Q: The target is a UPAR/Ly6 domain-containing protein from Anabas testudineus.

Target sequence: MKTVILALLVLLVVNQSEGLRCRCGGKKICSSPIETCTRLADACGSIIITAGSMPSFSRGCVSSRDCMRMNYPGISSCHSCGFDLCN

Starting minibinder: SLRRLIELLERFIEAMRRERFDEGLRFLDEVVRVGEREPRVSPRLKRQFRAFRENFQEFVEDDDDSEESIPTMVGLFINVAEALINAVREILHN

Here is the predicted structure of the unmutated complex.
Amino acid sequence: MKTVILALLVLLVVNQSEGLRCRCGGKKICSSPIETCTRLADACGSIIITAGSMPSFSRGCVSSRDCMRMNYPGISSCHSCGFDLCN
Amino acid sequence: SLRRLIELLERFIEAMRRERFDEGLRFLDEVVRVGEREPRVSPRLKRQFRAFRENFQEFVEDDDDSEESIPTMVGLFINVAEALINAVREILHN
């Protein structure tokens, strides 16, 4: 009883440790349309570069801190979210 | 001249790849100066040159030392510079 409950808890923890999954694309070079984030990237990001003649877009794993630093009026913006495939 | 703007922005990209941020900022200072004097550069593009320079200066002056953030932020600034190069090339080829 206690051993089975502990084993189930360990399996749940192991299954949860793969990291956040985010869409990857746009100007970002991606090996796959879905990437699994490293521990350093806690969010899925959507980045718009508004500088130049036409906007460009990219999506991928990002730290929420870096995303907040990417909001430069007239130049770029970033939005982040914290659950799988939310971008 | 428009070609000089492109050359300066390309020099900025090279400085970013070598993580020479002080040199990058000096190249952006020149981009702003040359752009202000260039009659074929629209007021919107002049504002973008100024905003780029100011935003990059804030990045350079930030005390955040996270080595994990540097490749991400360098990538952003390179992408911005490329977008601006393309805009200047469109002017040059009209």
């Amino acid at each position: 009883m206690k051993t089975v409950i502990l084993a189930l808890l360990v399996l749940l923890v192991v299954n949860q440790s793969e990291g956040l999954r985010c869409r990857c694309g746009g100007k970002k070079i991606c090996s796959s349309p879905i990437e699994t984030c490293t521990r350093l990237a806690d969010a899925c990001g959507s980045i718009i570069i508004t500088a130049g003649s036409m906007p460009s877009f990219s999506r991928g794993c990002v730290s929420s801190r870096d995303c907040m630093r990417m909001n430069y009026p007239g130049i770029s913006s970033c939005h982040s979210c914290g659950f799988d495939l939310c971008n | 001249s428009l070609r000089r703007l492109i050359e300066l922005l390309e020099r900025f990209i090279e400085a970013m790849r070598r993580e020479r941020f002080d040199e990058g900022l000096r190249f952006l200072d020149e981009v702003v100066r040359v752009g202000e004097r260039e009659p074929r550069v629209s007021p919107r593009l002049k504002r973008q040159f100024r905003a780029f320079r100011e935003n990059f200066q804030e990045f350079v002056e930030d005390d955040d030392d996270s080595e994990e953030s540097i490749p991400t932020m360098v990538g952003l600034f390179i992408n911005v510079a490329e977008a601006l190069i393309n805009a200047v090339r469109e002017i040059l080829h009209n």

A: None of these binders has been made or tested, so every structure and outcome here is a prediction.

Q: Suppose alanine goes in place of Asn79, which sits on the binder's helix 4 against target Ile49. What happens to binding?

A: Predicted binding stays put. Alanine only grazes Ile49, so the fuller contact seems to matter little. The starting design remains the incumbent, the best so far.

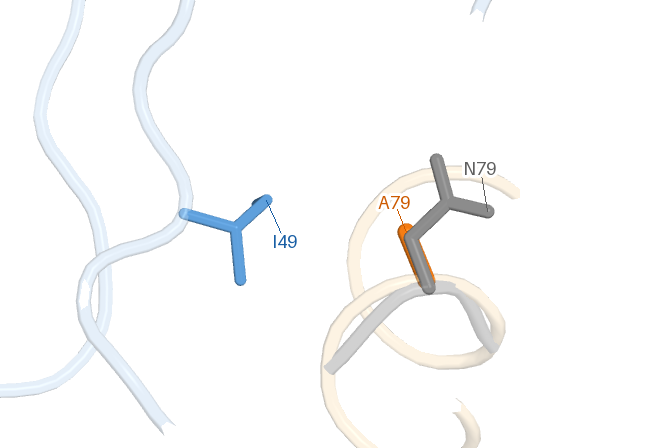
Alanine in place of Asn79 near target Ile49, with the old side chain gray, the new one orange and the target's residues blue. These views use one predicted model apiece and draw its polar contacts as dashes; the discussion ignores those that don't recur across predictions.

Q: Binder Asp64, in a loop, forms a salt bridge with target Arg65. Does glutamate in its place weaken or strengthen binding?

A: Neither; modelled binding is steady. The bridge fades to a faint contact and binder Met73 leaves target Arg69, suggesting that neither interaction is essential.

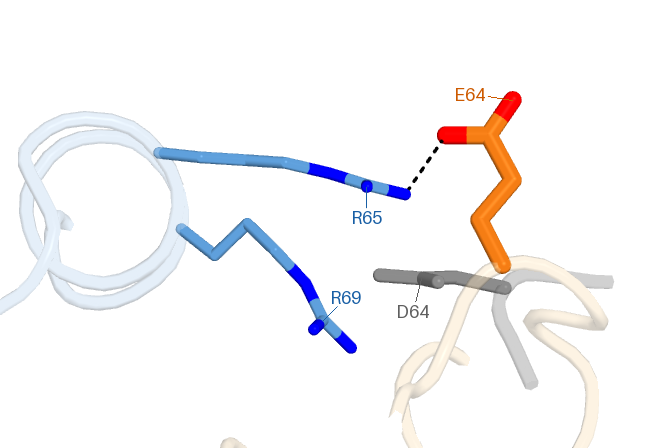
Glutamate in place of Asp64, with target Arg65 and Arg69.

Q: Ser69 on the binder's helix 4 hydrogen-bonds to target Asp66. How does a variant with aspartate there compare with the incumbent?

A: It is predicted to bind more weakly. The hydrogen bond gives way to two neighbouring negative charges, which probably repel. Serine stays.

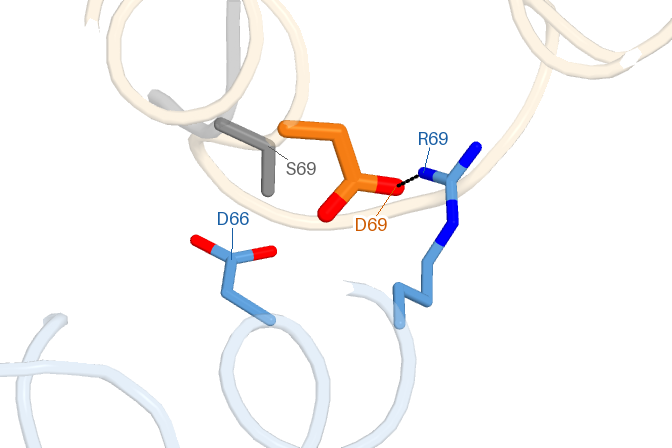
Aspartate in place of Ser69, with target Asp66 and Arg69.

Q: Ala51 on the binder's helix 3 rests against target Ile75. How does glycine in its place affect the bound state?

A: The computed bound state is stabilised, and this variant becomes the incumbent. Glycine only brushes target Tyr72 and Ile75. Elsewhere, binder Asp62 gains a salt bridge to target Arg65 and binder Met73 meets target Asp66, while binder Leu76 and Phe77 leave Tyr72. The benefit may come from the binder settling differently on the target.

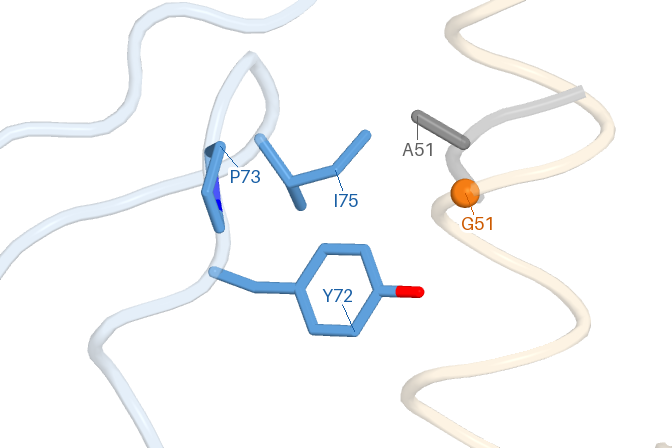
Glycine in place of Ala51, with target Tyr72, Pro73 and Ile75.

Q: Is binding better with phenylalanine in place of that Gly51, which hardly reaches target Tyr72 and Ile75?

A: No, it is predicted to be far worse. The ring lies against target Gly74 and Ile75, but the contact changes that came with glycine are reversed, and binder Leu76 loses target Ile49. A bulky, rigid ring plausibly forces a poorer fit. Glycine is kept.

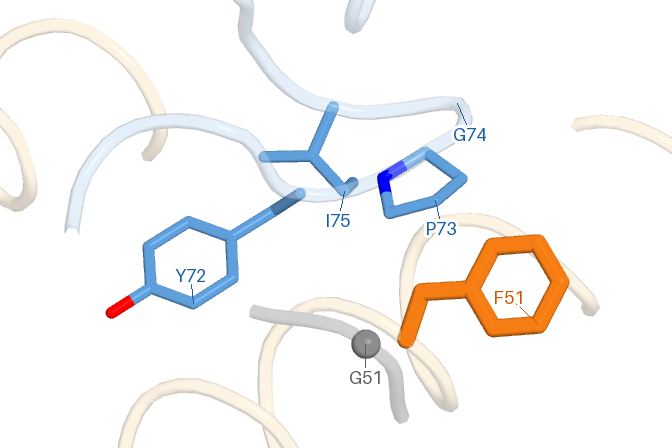
Phenylalanine in place of Gly51, with target Tyr72, Gly74 and Ile75.

Q: Glu68 on the binder's helix 4 touches target Thr38 and Leu40. What happens with tyrosine in its place?

A: Expected binding holds level, so glutamate stays. Tyrosine contacts target Leu40, Ala41 and Val62 and hydrogen-bonds to the backbone of target Cys61. These added contacts bring no evident advantage.

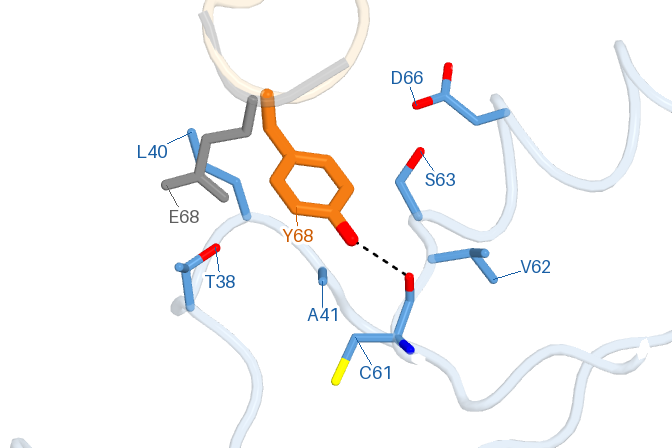
Tyrosine in place of Glu68, with target Thr38, Leu40, Ala41, Cys61 and Val62.

Q: Arg44 on the binder's helix 3 hydrogen-bonds to the target backbone at Thr50 and Gly52. Does glutamate there weaken or strengthen binding?

A: Neither, in the prediction, although glutamate makes no lasting target contact. Perhaps water satisfies that loop backbone about as well as arginine does.

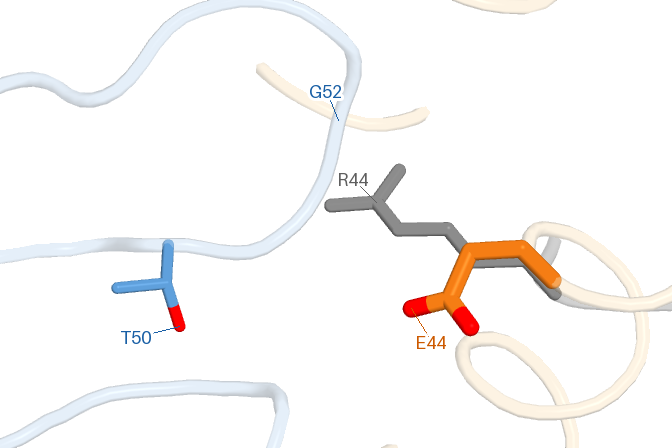
Glutamate in place of Arg44, with target Thr50 and Gly52.

Q: Phe56 on the binder's helix 3 has no persistent contact with the target. Describe how the variant with tyrosine there binds.

A: It is modelled to bind much as the incumbent does. Tyrosine also stays clear of the target, so its hydroxyl presumably has nothing to offer the interface.

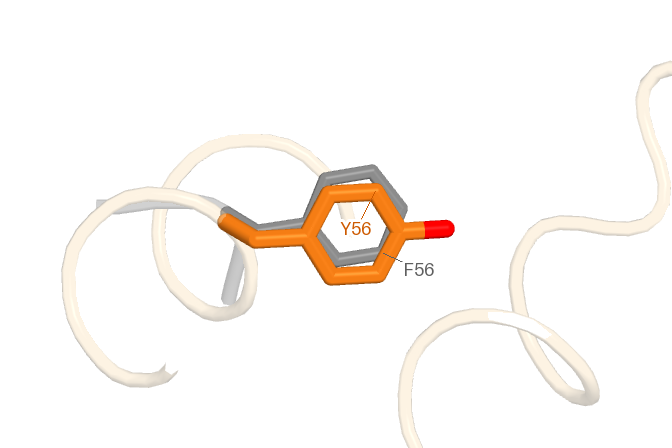
Tyrosine in place of Phe56, with no target residue close enough to draw.

Q: Phe59, on the same binder helix, grazes target Arg69. How would you characterise the impact of isoleucine in its place?

A: The predicted bound state is destabilised. Yet isoleucine sits against Arg69 and hydrogen-bonds to it through the binder backbone, while binder Phe52 reaches target Ile75 and binder Thr72 reaches target Val62. These gains do not explain the decline. The phenylalanine ring may support the binder's own shape.

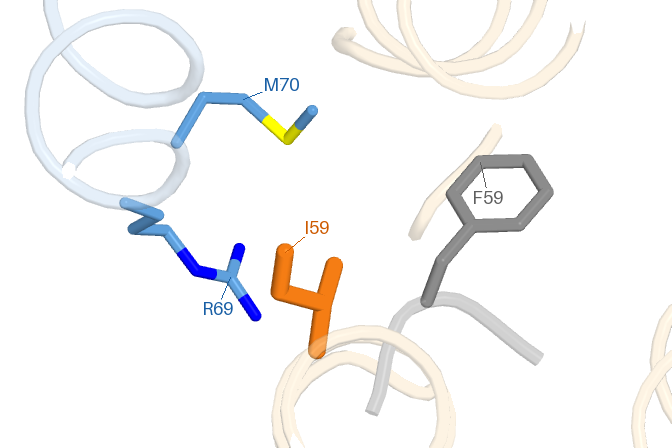
Isoleucine in place of Phe59, with target Arg69 and Met70.

Q: Asn55 on the binder's helix 3 leans on target Tyr72. Is binding better with methionine in its place?

A: Yes, predicted binding is better, and this substitution joins Gly51 in the new incumbent. Methionine contacts target Met70, Tyr72 and Ile75, and binder Phe52 also settles against Ile75. A flexible, nonpolar side chain likely suits this hydrophobic patch better than a short polar amide.

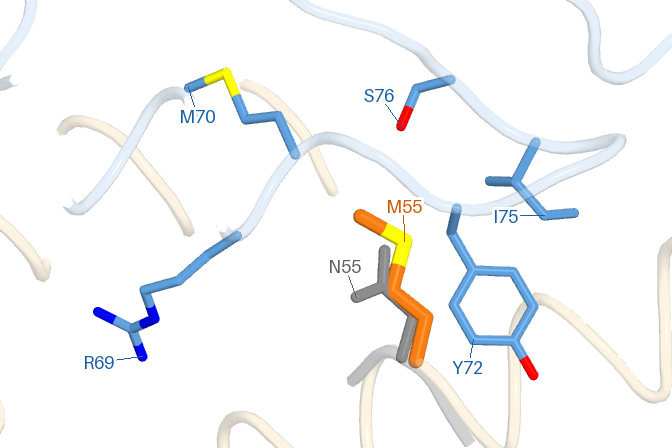
Methionine in place of Asn55, with target Met70, Tyr72 and Ile75.

Q: Suppose lysine goes in place of Arg89 on the binder's helix 4, which has no regular partner on the target. What happens?

A: Computed binding stays put. Lysine keeps the charge and likewise finds no partner. A backbone hydrogen bond from binder Asp64 to target Arg65 disappears at no apparent cost.

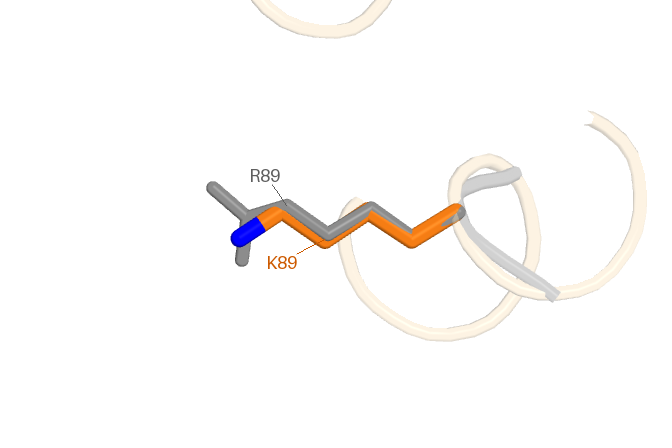
Lysine in place of Arg89, with no target residue near enough to show.

Q: Asp22 on the binder's helix 2 also lacks a stable target contact. Does glutamate there weaken or strengthen binding?

A: Neither; the prediction is steady. Glutamate stays off the target too, and a conservative substitution outside the interface probably changes little.

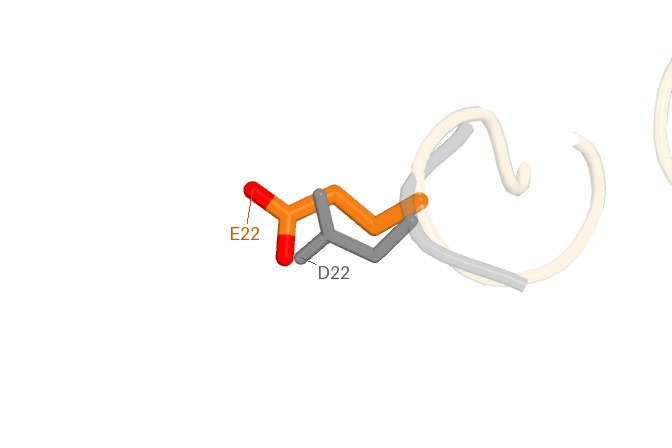
Glutamate in place of Asp22, with no target residue in range.

Q: How does a variant with serine in place of binder Phe59, which just skims target Arg69, compare with the incumbent?

A: It is expected to bind more weakly. Serine has no lasting target contact. Binder Ile70 and Thr72 gain contacts with target Asp66, but in the binder's loop, Asp62 and Asp64 lose their bonds to target Arg65, and Asp65 its salt bridge to target Arg69. The ring may help position that acidic loop.

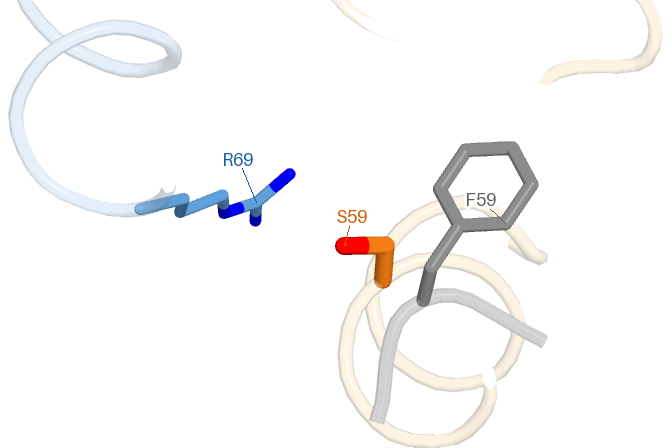
Serine in place of Phe59, with target Arg69.

Q: Glu58 on the binder's helix 3 lightly touches target Tyr72. What does methionine in its place do to the bound state?

A: The modelled bound state is about as stable as before. Methionine lies more fully against Tyr72, but extra contact with that ring seems to add little.

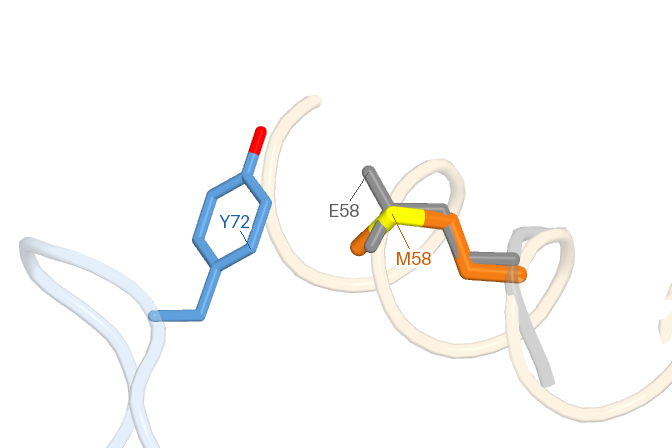
Methionine in place of Glu58, with target Tyr72.

Q: Phe52 on the binder's helix 3 now rests on target Ile75. Is binding better with methionine there?

A: No, it is predicted to be about the same. Methionine only brushes Ile75, and binder Asp64 loses its backbone bond to target Arg65. Other binder residues may cover Ile75 well enough.

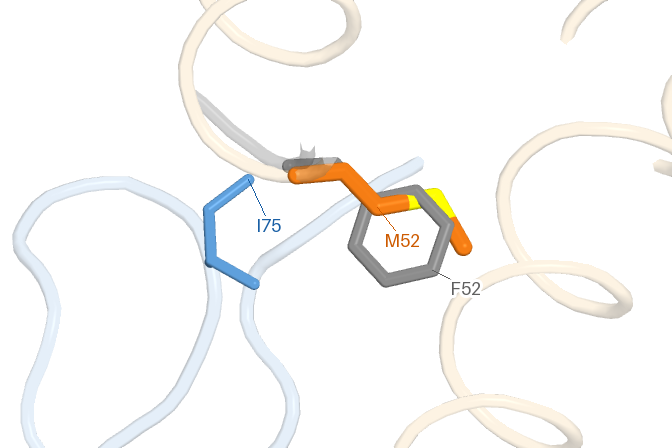
Methionine in place of Phe52, with target Ile75.

Q: Take histidine in place of binder Phe59, with its glancing contact on target Arg69. What happens to binding?

A: Predicted binding decreases. Histidine hydrogen-bonds to Arg69, but the bonds from binder Asp64 to target Arg65 and binder Ser69 to target Asp66 are lost. Since isoleucine and serine also fall short, a large nonpolar ring seems to matter here, perhaps to brace the nearby loop.

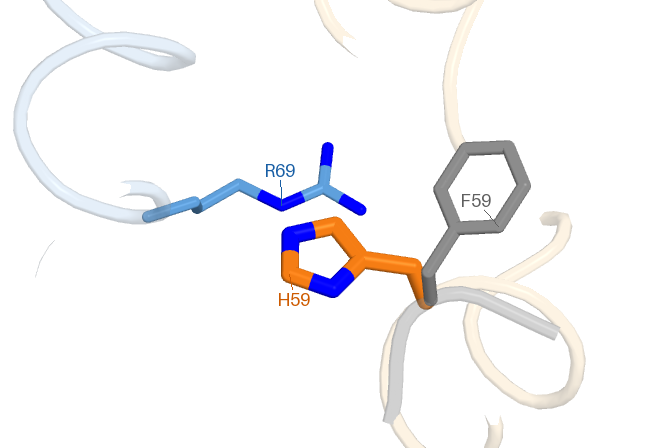
Histidine in place of Phe59, with target Arg69.

Q: Thr72 on the binder's helix 4 makes slight contact with target Val62, Asp66 and Met70. Does valine there weaken or strengthen binding?

A: Neither; computed binding is steady. Valine, similar in shape, keeps those light contacts, though binder Asp64 loses its backbone bond to target Arg65. The threonine hydroxyl appears dispensable.

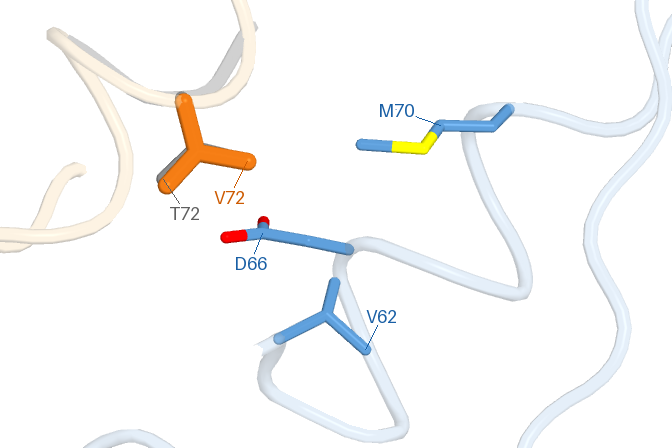
Valine in place of Thr72, with target Val62, Asp66 and Met70.

Q: Glu54 on the binder's helix 3 just reaches target Tyr72. Describe how the variant with tryptophan there binds.

A: Its predicted binding roughly matches the incumbent's. Tryptophan presses against Tyr72 while binder Phe52 loses target Ile75, so one contact may simply offset the other.

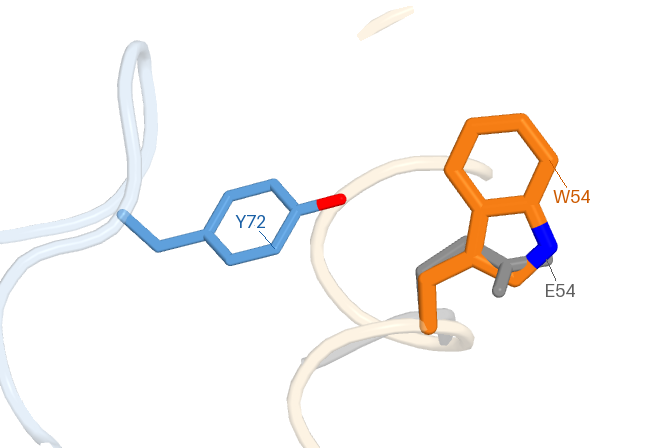
Tryptophan in place of Glu54, with target Tyr72.

Q: Binder Gly51 still only skirts target Tyr72 and Ile75. How would you characterise the impact of methionine in its place?

A: The computed stability of the bound state is essentially unaltered, so glycine stays. Methionine contacts both residues, and binder Glu58 now touches and hydrogen-bonds to Tyr72, while binder Gln48 loses Ile75. A flexible chain may fit where a rigid ring does not, although the phenylalanine variant lacks Met55, which clouds the comparison.

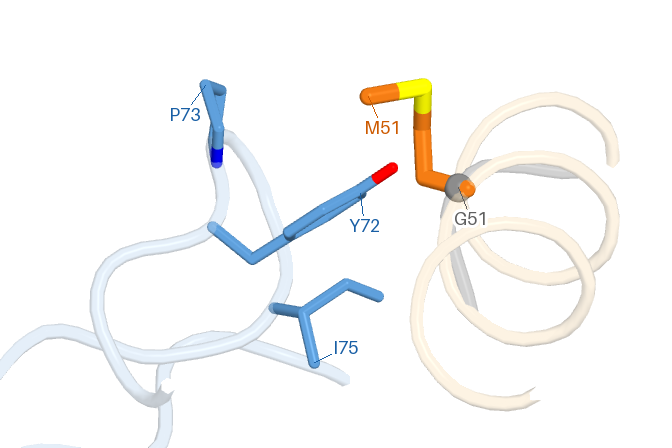
Methionine in place of Gly51, with target Tyr72, Pro73 and Ile75.

Q: Which design is best overall?

A: The one with glycine in place of Ala51 and methionine in place of Asn55. It is predicted to bind far better than the start, and its interface is modelled with confidence.

Final sequence: SLRRLIELLERFIEAMRRERFDEGLRFLDEVVRVGEREPRVSPRLKRQFRGFREMFQEFVEDDDDSEESIPTMVGLFINVAEALINAVREILHN

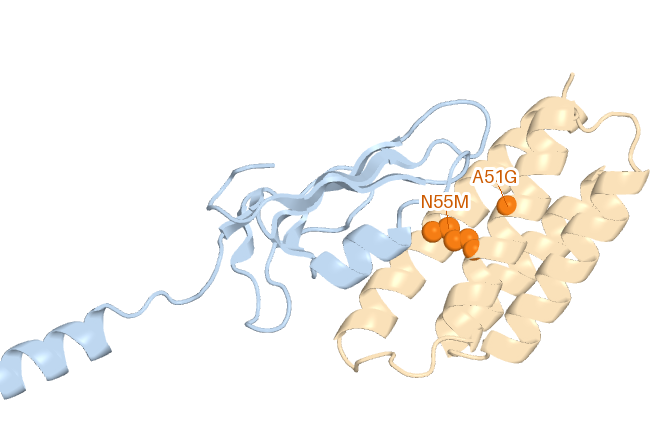
The whole final complex, with the target pale blue, the binder pale orange and the side chains that differ from the start as orange spheres.

Q: What does this target want from a binder?

A: The predictions favor nonpolar cover for target Ile49, Met70, Tyr72 and Ile75, supplied by binder Phe52, Met55, Met73, Leu76 and Val80. The clearest evidence is for methionine at binder position 55. At position 51 they favor glycine over alanine and tolerate methionine, and at 59 they favor phenylalanine despite its slight target contact.

Beside that patch, the binder's acidic loop, with Asp62, Asp64 and Asp65, meets target Arg65 and Arg69, while neutral binder Ser69 hydrogen-bonds to target Asp66. Binder Arg44, Gln48 and Glu90 bond to the target loop from Thr50 to Ser53, though Arg44 appears replaceable.

The predictions argue against a negative charge at binder position 69, a bulky rigid ring at 51, and smaller or more polar replacements at 59. Extra contact alone is a poor guide, since adding it at binder positions 54, 58 or 68 leaves expected binding about the same.